Shaping a helical minibinder against FliS

The starting design is an 86-residue minibinder of four helices, laid across the helical surface of the protein FliS from Bacillota. All structures and binding effects described here are computed estimates, and none has been tested by experiment.

Target sequence: MSETSKSYLTDEERTALSNASGAELTLLLYNQLIKLAGLEKDYIAAKDNENAKNCSDQIVKLLDYFISSLDNQYDTAKDFERMYVYLKGRAIEAESMILGNDSFGASSILNEIIRHITSIRDTWSKVMAASA

Starting binder sequence: SKKYKFSKKEKEALKEYLEDINGGNFTDEDFKEAVKKYESKANRGQKKRKELKKILKSVFKKLGAKELAKIVFNDKKFKKAADLFQ

Predicted starting complex, target first:
Amino acid sequence: MSETSKSYLTDEERTALSNASGAELTLLLYNQLIKLAGLEKDYIAAKDNENAKNCSDQIVKLLDYFISSLDNQYDTAKDFERMYVYLKGRAIEAESMILGNDSFGASSILNEIIRHITSIRDTWSKVMAASA
Amino acid sequence: SKKYKFSKKEKEALKEYLEDINGGNFTDEDFKEAVKKYESKANRGQKKRKELKKILKSVFKKLGAKELAKIVFNDKKFKKAADLFQ
Repeated sequence: MSETSKSYLTDEERTALSNASGAELTLLLYNQLIKLAGLEKDYIAAKDNENAKNCSDQIVKLLDYFISSLDNQYDTAKDFERMYVYLKGRAIEAESMILGNDSFGASSILNEIIRHITSIRDTWSKVMAASA
Repeated sequence: SKKYKFSKKEKEALKEYLEDINGGNFTDEDFKEAVKKYESKANRGQKKRKELKKILKSVFKKLGAKELAKIVFNDKKFKKAADLFQ
């Protein structure tokens, strides 16, 4: 059970991520960030620190992938980098708060992360629709 | 800029948390101090939220999906994004 990397993806989600490209892939990954942050809140409420930490690790890993994929030749990439670096730092802080028994503080940070990523995702979706 | 203030729902959630960790043994003043503490922490997040909204407005005005794809999706090594969650 604990021998495998815990995955919160359904088979349908895994297939969608494997087949998506470009703007569609980014949208799906924002949705996964939102899902992971929500799951982390649920695990905090259940006092399941192992799964809460695993959610934080996956959020950070995904944000690192976003950061590493940016084409920094563009000034706009610097804006995205600032957003992602901020969110990464908040996710790390939430994990630290869980370990320090500040579950209310950790859950509050995750609510902020969800709000920020939702704003980014909704803006992304509008840009995709306007470009179609 | 306005300071962030907890809603009634947020105050209720904080009260439930304090009851859980303190066994229900805290004063109204302890609660008021906790509200101030957590509101201060949330206020930094709210200032960053305003900054993020400005950035998102700028990106939306400047770029279509084609240009954003160049900036964000420039590396084939990320086509198997599902593997990120292992």

The binder's first helix and part of its second gather around target F104. The second helix continues past target M83 and H116, the third covers target F80 and W124, and the fourth reaches target L25, L29 and Y65. Each candidate is made from the best design so far, called the baseline, and compared with it. Replacements always refer to binder residues.

The first candidate is Y17R+F85L. Binder Y17 lies against target F104 and hydrogen-bonds to the backbone of N101, while binder F85 sits among target L9, L17, L29, Q32 and L62. The pair ranks worse and is set aside. The model cannot place this binder reliably, so its contacts are unknown. Aromatic rings are removed from two distant parts of the interface, and either loss could be responsible.

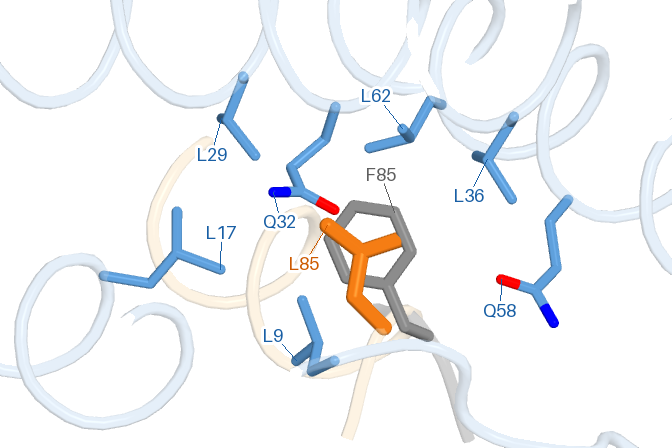
F85L is shown with target L9, L17, L29, Q32, L36, Q58 and L62, with the old side chain gray, the new one orange and target residues blue, as in the other close-ups. Only one of the repeated predictions is pictured each time, with dashes for its possible hydrogen bonds; some don't hold up in repeat predictions, and the text doesn't count them.

R49F changes an arginine in the second helix that touches target H116 and lies close to the positive charge of target R115. Predicted affinity rises, and the candidate becomes the baseline. F49 contacts target M83, Y86, L87 and H116, while binder L52 shifts toward target R82. The likely benefit is twofold: a repulsion between like charges disappears, and a ring covers a largely nonpolar patch.

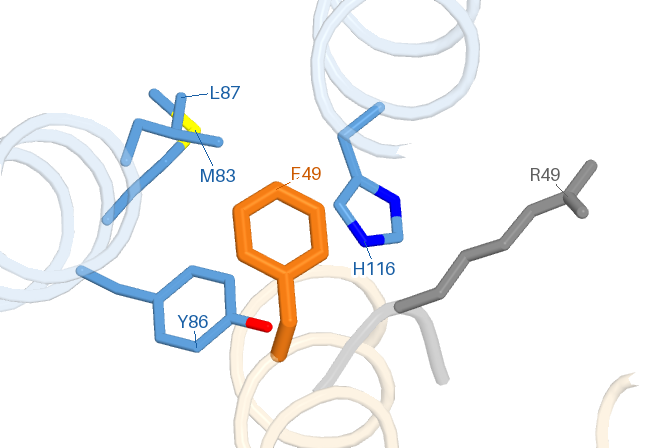
R49F is shown with target M83, Y86, L87 and H116, the old binder laid onto the new pose.

In Y38F+L56F, the tyrosine being replaced hydrogen-bonds to target D102 and touches F104 and G105, and the leucine rests on target D79, F80 and M83. The predicted effect is strongly negative, and the baseline stays. No dependable pose emerges. Phenylalanine lacks the hydroxyl that bonds to D102, a plausible cost, but this pair alone cannot separate that from the added bulk at 56.

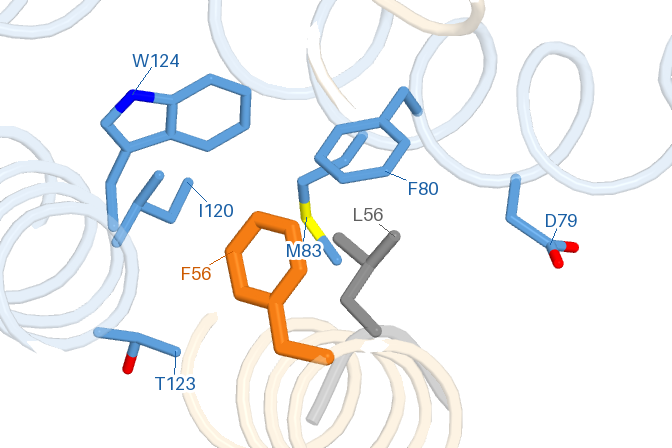
L56F is shown with target D79, F80, M83, I120, T123 and W124.

F73A+F85Y alters two phenylalanines. Binder F73 contacts target L25, T26, L29, Y65, F66 and S69, and binder F85 now contacts target L9, Q32 and L62. The candidate ranks about level and is not kept. A73 only grazes the target, whereas Y85 hydrogen-bonds to target Q32 and reaches L36. A loss and a gain may cancel, or the large ring at 73 may contribute less than its contacts suggest.

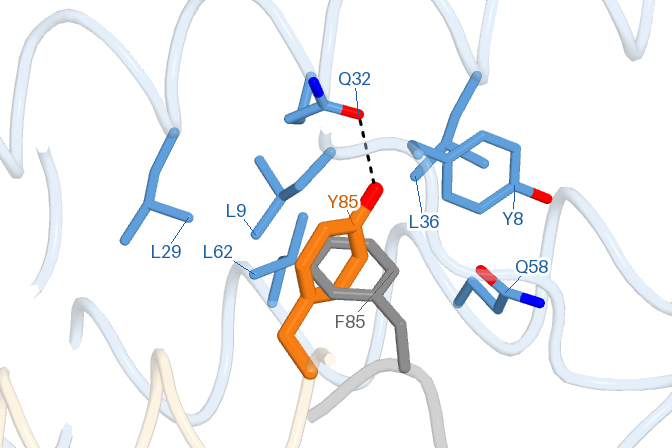
F85Y is shown with target Y8, L9, L29, Q32, L36, Q58 and L62.

V72T+F73L+N74G rewrites the end of the third helix. Binder V72 touches target F66, F80 and W124, F73 covers the patch just described, and N74 touches target D71 and makes a backbone hydrogen bond with S69. The set is expected to help and is carried forward. T72 keeps target F80 and W124 and meets L70, L73 holds L25, T26 and F66, and G74 scarcely reaches S69. Binder K76 gains contact with target Y65 and S69. Smaller side chains and a flexible glycine may let this turn settle more comfortably, though no single replacement can be credited.

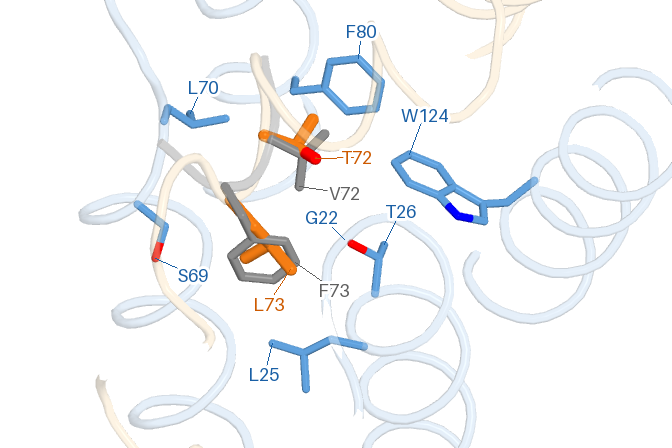
F73L and V72T are shown with target G22, L25, T26, S69, L70, F80 and W124.

L68Y replaces a third-helix leucine nestled against target F80, W124 and V127. Predicted affinity falls sharply, so the leucine stays. Y68 still meets F80 and W124 but loses V127. Binder F60 also loses target W124, and binder K76 loses its recent contacts, although a few others form elsewhere. The site probably fits a compact aliphatic group, and a longer ring with a polar tip disturbs its neighbors.

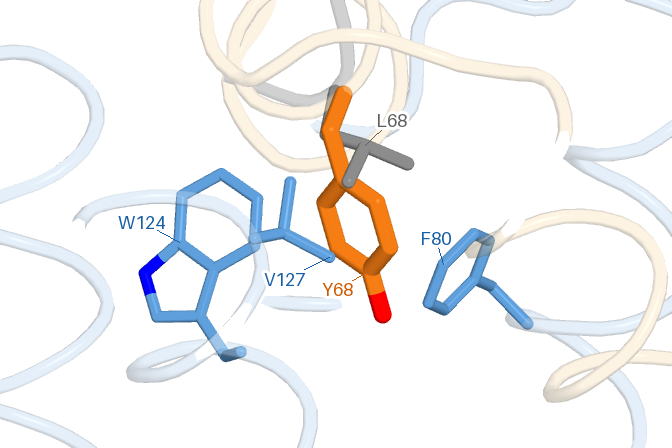
L68Y is shown with target F80, W124 and V127.

Both replacements in V35L+K53E lie in the second helix, where V35 has no lasting contact with the target and K53 hydrogen-bonds to target S119. The candidate is superior by the score and becomes the baseline. L35 remains clear of the target, and E53 makes a hydrogen bond to the same serine, so the contacts do not explain the gain. Leucine may stabilize the helix, or a negative charge may suit the neighborhood of target R115.

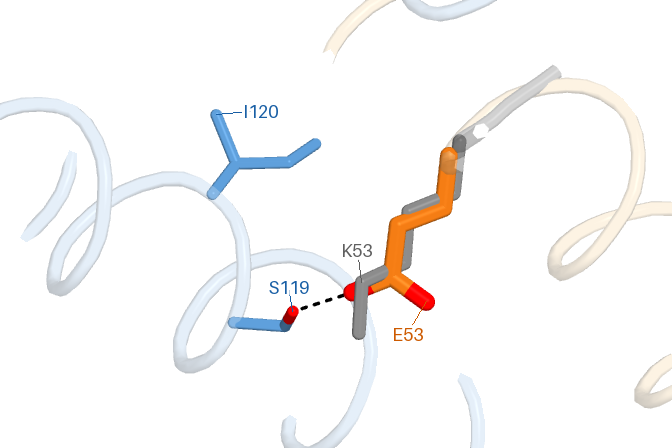
K53E is shown with target S119 and I120.

F6M+L56F changes a loop residue that touches target F104, together with the leucine over target D79, F80 and M83. Predicted affinity is essentially unchanged, and neither replacement is kept. M6 still meets F104, while F56 keeps M83 and turns toward target S119, I120 and T123. A ring can evidently fit at 56. That points toward Y38F as the cause of the earlier large drop, although the baseline has since changed.

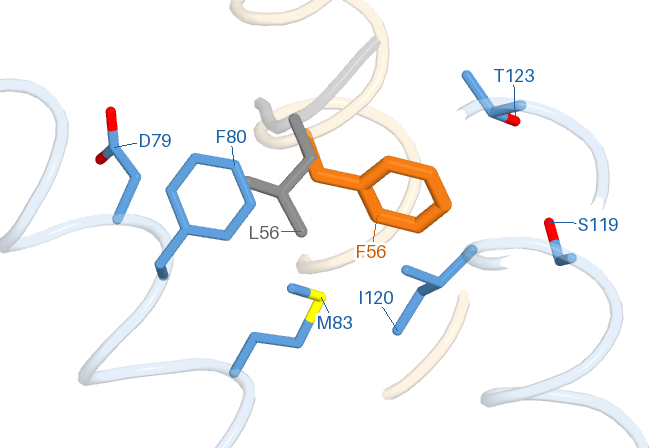
L56F is shown with target D79, F80, M83, S119, I120 and T123.

In I55P+F85L, the isoleucine touches target D79, and the phenylalanine touches target L9, L29 and Q32. The pair ranks better and is adopted. P55 stays against D79, and L85 contacts target L9 and L62. Binder K41 gains a salt bridge to target E93, and binder L52 regains target M83. Proline tends to bend a helix and may reseat this one, but its share of the gain is unknown. Since leucine is acceptable at 85 here, Y17R becomes the likelier liability in the first candidate.

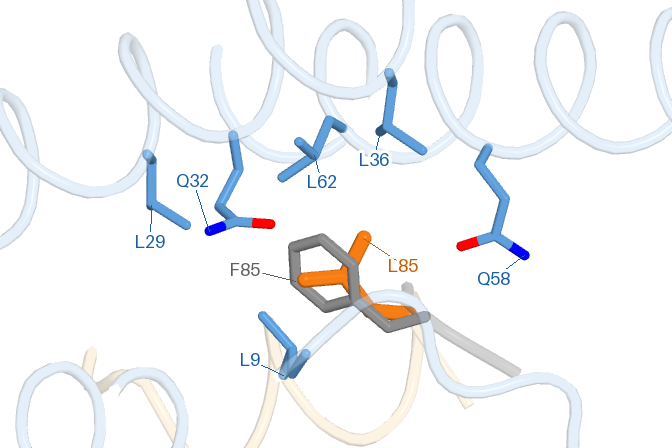
F85L is shown with target L9, L29, Q32, L36, Q58 and L62.

F6Y+A42G+L56E involves the binder's F6 beside target F104, its A42, which brushes target E112, and its L56 over target D79, F80 and M83. The combination is expected to hurt badly and is dropped. The model finds no trustworthy placement. Glutamate at 56 would put a negative charge beside D79 and against nonpolar side chains, and glycine could weaken the second helix, but these effects are not isolated.

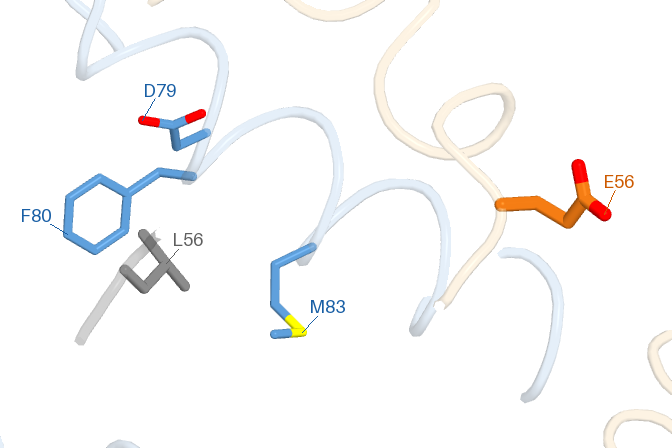
L56E is shown with target D79, F80 and M83, the variant laid onto the earlier design's pose.

A82L enlarges a fourth-helix alanine that just reaches target R14. The predicted effect is neutral, and the baseline stands. L82 contacts target R14, L17 and S18. This partly polar patch at the rim probably offers little reward for extra hydrophobic bulk.

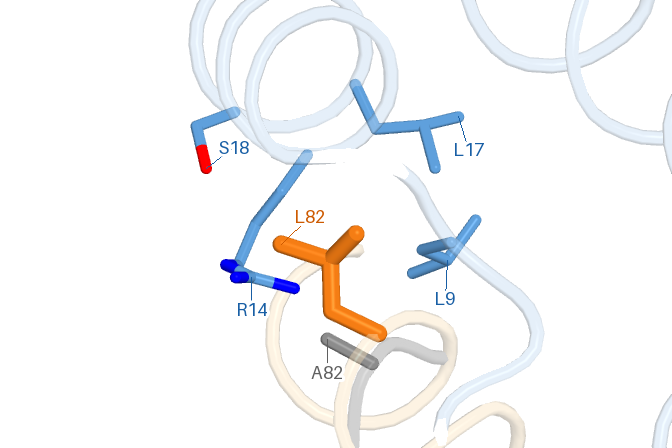
A82L is shown with target L9, R14, L17 and S18.

K48E+Q86D introduces two acids. Binder K48 lies against target Y86, and the binder's terminal Q86 lightly touches target K6, S7 and R14. The candidate ranks about the same and is not retained. E48 hydrogen-bonds to target Y86, while D86 hydrogen-bonds to target S7 and forms a salt bridge with R14. Such bonds may only repay the cost of displacing water from the groups involved.

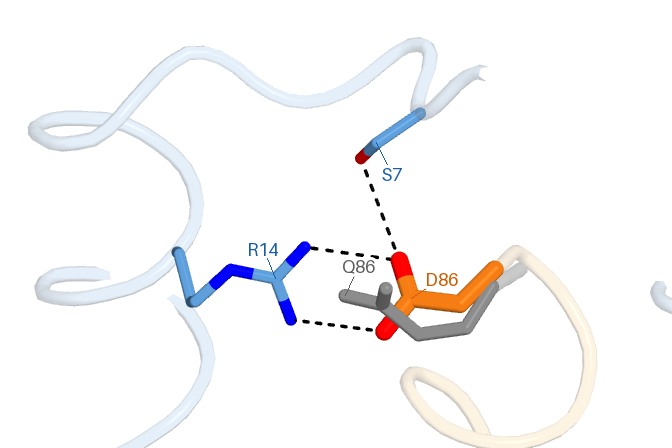
Q86D is shown with target S7 and R14.

Y38Q+L56A+A81I changes the tyrosine bonded to target D102, the leucine over target D79, F80 and M83, and an alanine facing target L29 and Y65. The result is inferior by the score and is discarded. Q38 retains only F104, while A56 and I81 keep their predecessors' partners. Binder Y17 picks up a hydrogen bond to target D102, but the salt bridge from binder K41 to target E93 is lost. The outcome again fits a preference for tyrosine at 38, though the smaller residue at 56 or the larger one at 81 may contribute.

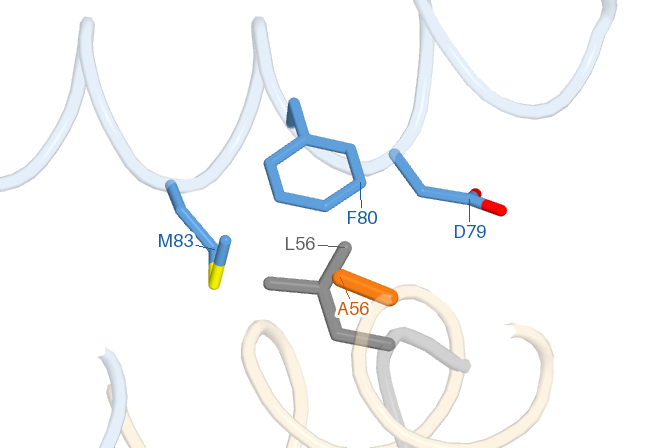
L56A is shown with target D79, F80 and M83.

L56V+K80E shortens the leucine that meets target D79, F80 and M83 and reverses the charge of a lysine with no persistent target contact. Predicted affinity holds steady, and the baseline is unchanged. V56 keeps all three partners, and E80 touches target Y65. Valine appears to supply enough nonpolar surface, and gains and losses elsewhere may offset one another.

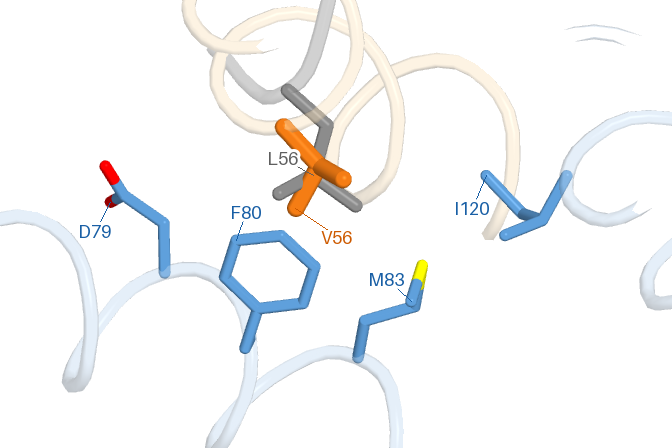
L56V is shown with target D79, F80, M83 and I120.

Q46N+L56V combines the same leucine replacement with a change to a glutamine that skims target R115 and H116. The predicted effect is negligible, and the pair is not adopted. N46 hydrogen-bonds to target R115, and V56 again preserves the leucine's contacts. This supports some freedom of size at 56 and suggests that an added polar bond need not pay.

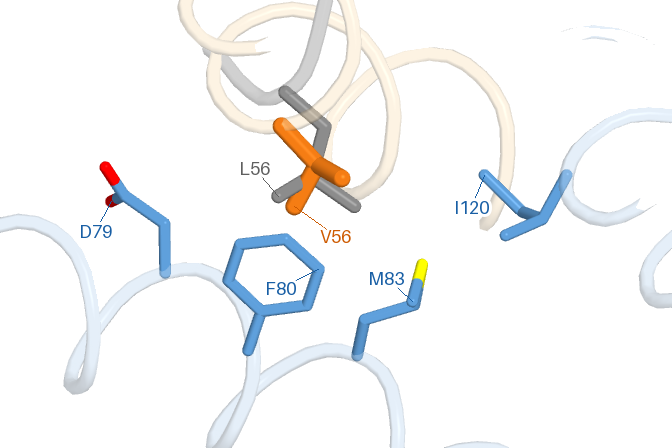
L56V is shown beside target D79, F80, M83 and I120.

L14N+F78E replaces a first-helix leucine against target F104 and a fourth-helix phenylalanine against target L25. The candidate ranks far worse and is rejected. N14 remains by F104, but binder A13 and Y17 lose contact with that ring, and E78 meets target S21 instead of L25. Polar side chains probably undermine these two hydrophobic contacts, in proportions the pair cannot reveal.

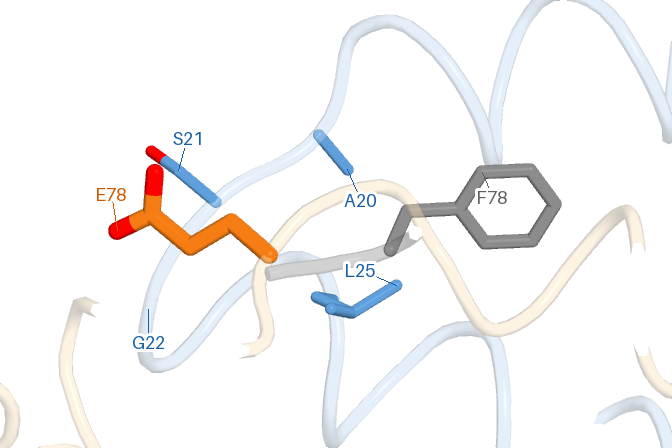
F78E is shown with target A20, S21, G22 and L25, the old binder laid onto the new pose.

The best design overall is the baseline established by I55P+F85L, which carries V35L+R49F+K53E+I55P+V72T+F73L+N74G+F85L. It ranks far better than the start, and its interface is predicted with confidence.

Final binder sequence: SKKYKFSKKEKEALKEYLEDINGGNFTDEDFKEALKKYESKANRGQKKFKELEKPLKSVFKKLGAKELAKITLGDKKFKKAADLLQ

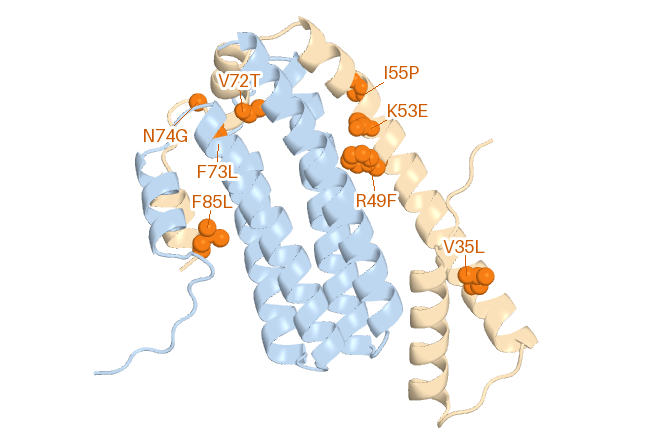
The whole final complex is shown with the target pale blue, the binder pale orange and the side chains that differ from the start as orange spheres.

The predictions favor a binder that covers several nonpolar patches of FliS with closely fitting side chains. Around target F104, they favor binder L14, Y17 and Y38, with the tyrosines also bonding to target N101 and D102. Near target M83 and H116, phenylalanine at binder 49 is preferred to arginine, the clearest gain from a single replacement. Binder 56 appears to accept leucine, valine or phenylalanine, while the site by target F80, W124 and V127 prefers leucine to tyrosine at binder 68. Binder F78 and L85 supply hydrophobic contacts with target L25, L9 and L62. The grouped replacements favor the smaller residues T72, L73 and G74, along with L35, E53 and P55, without showing which matter most.

The predictions argue against a positive charge at binder 49, a tyrosine at 68 and, less certainly, polar replacements at 14, 56 or 78 and the loss of either tyrosine at 17 or 38. Extra hydrogen bonds, salt bridges and bulk at the edges of the interface bring little predicted benefit.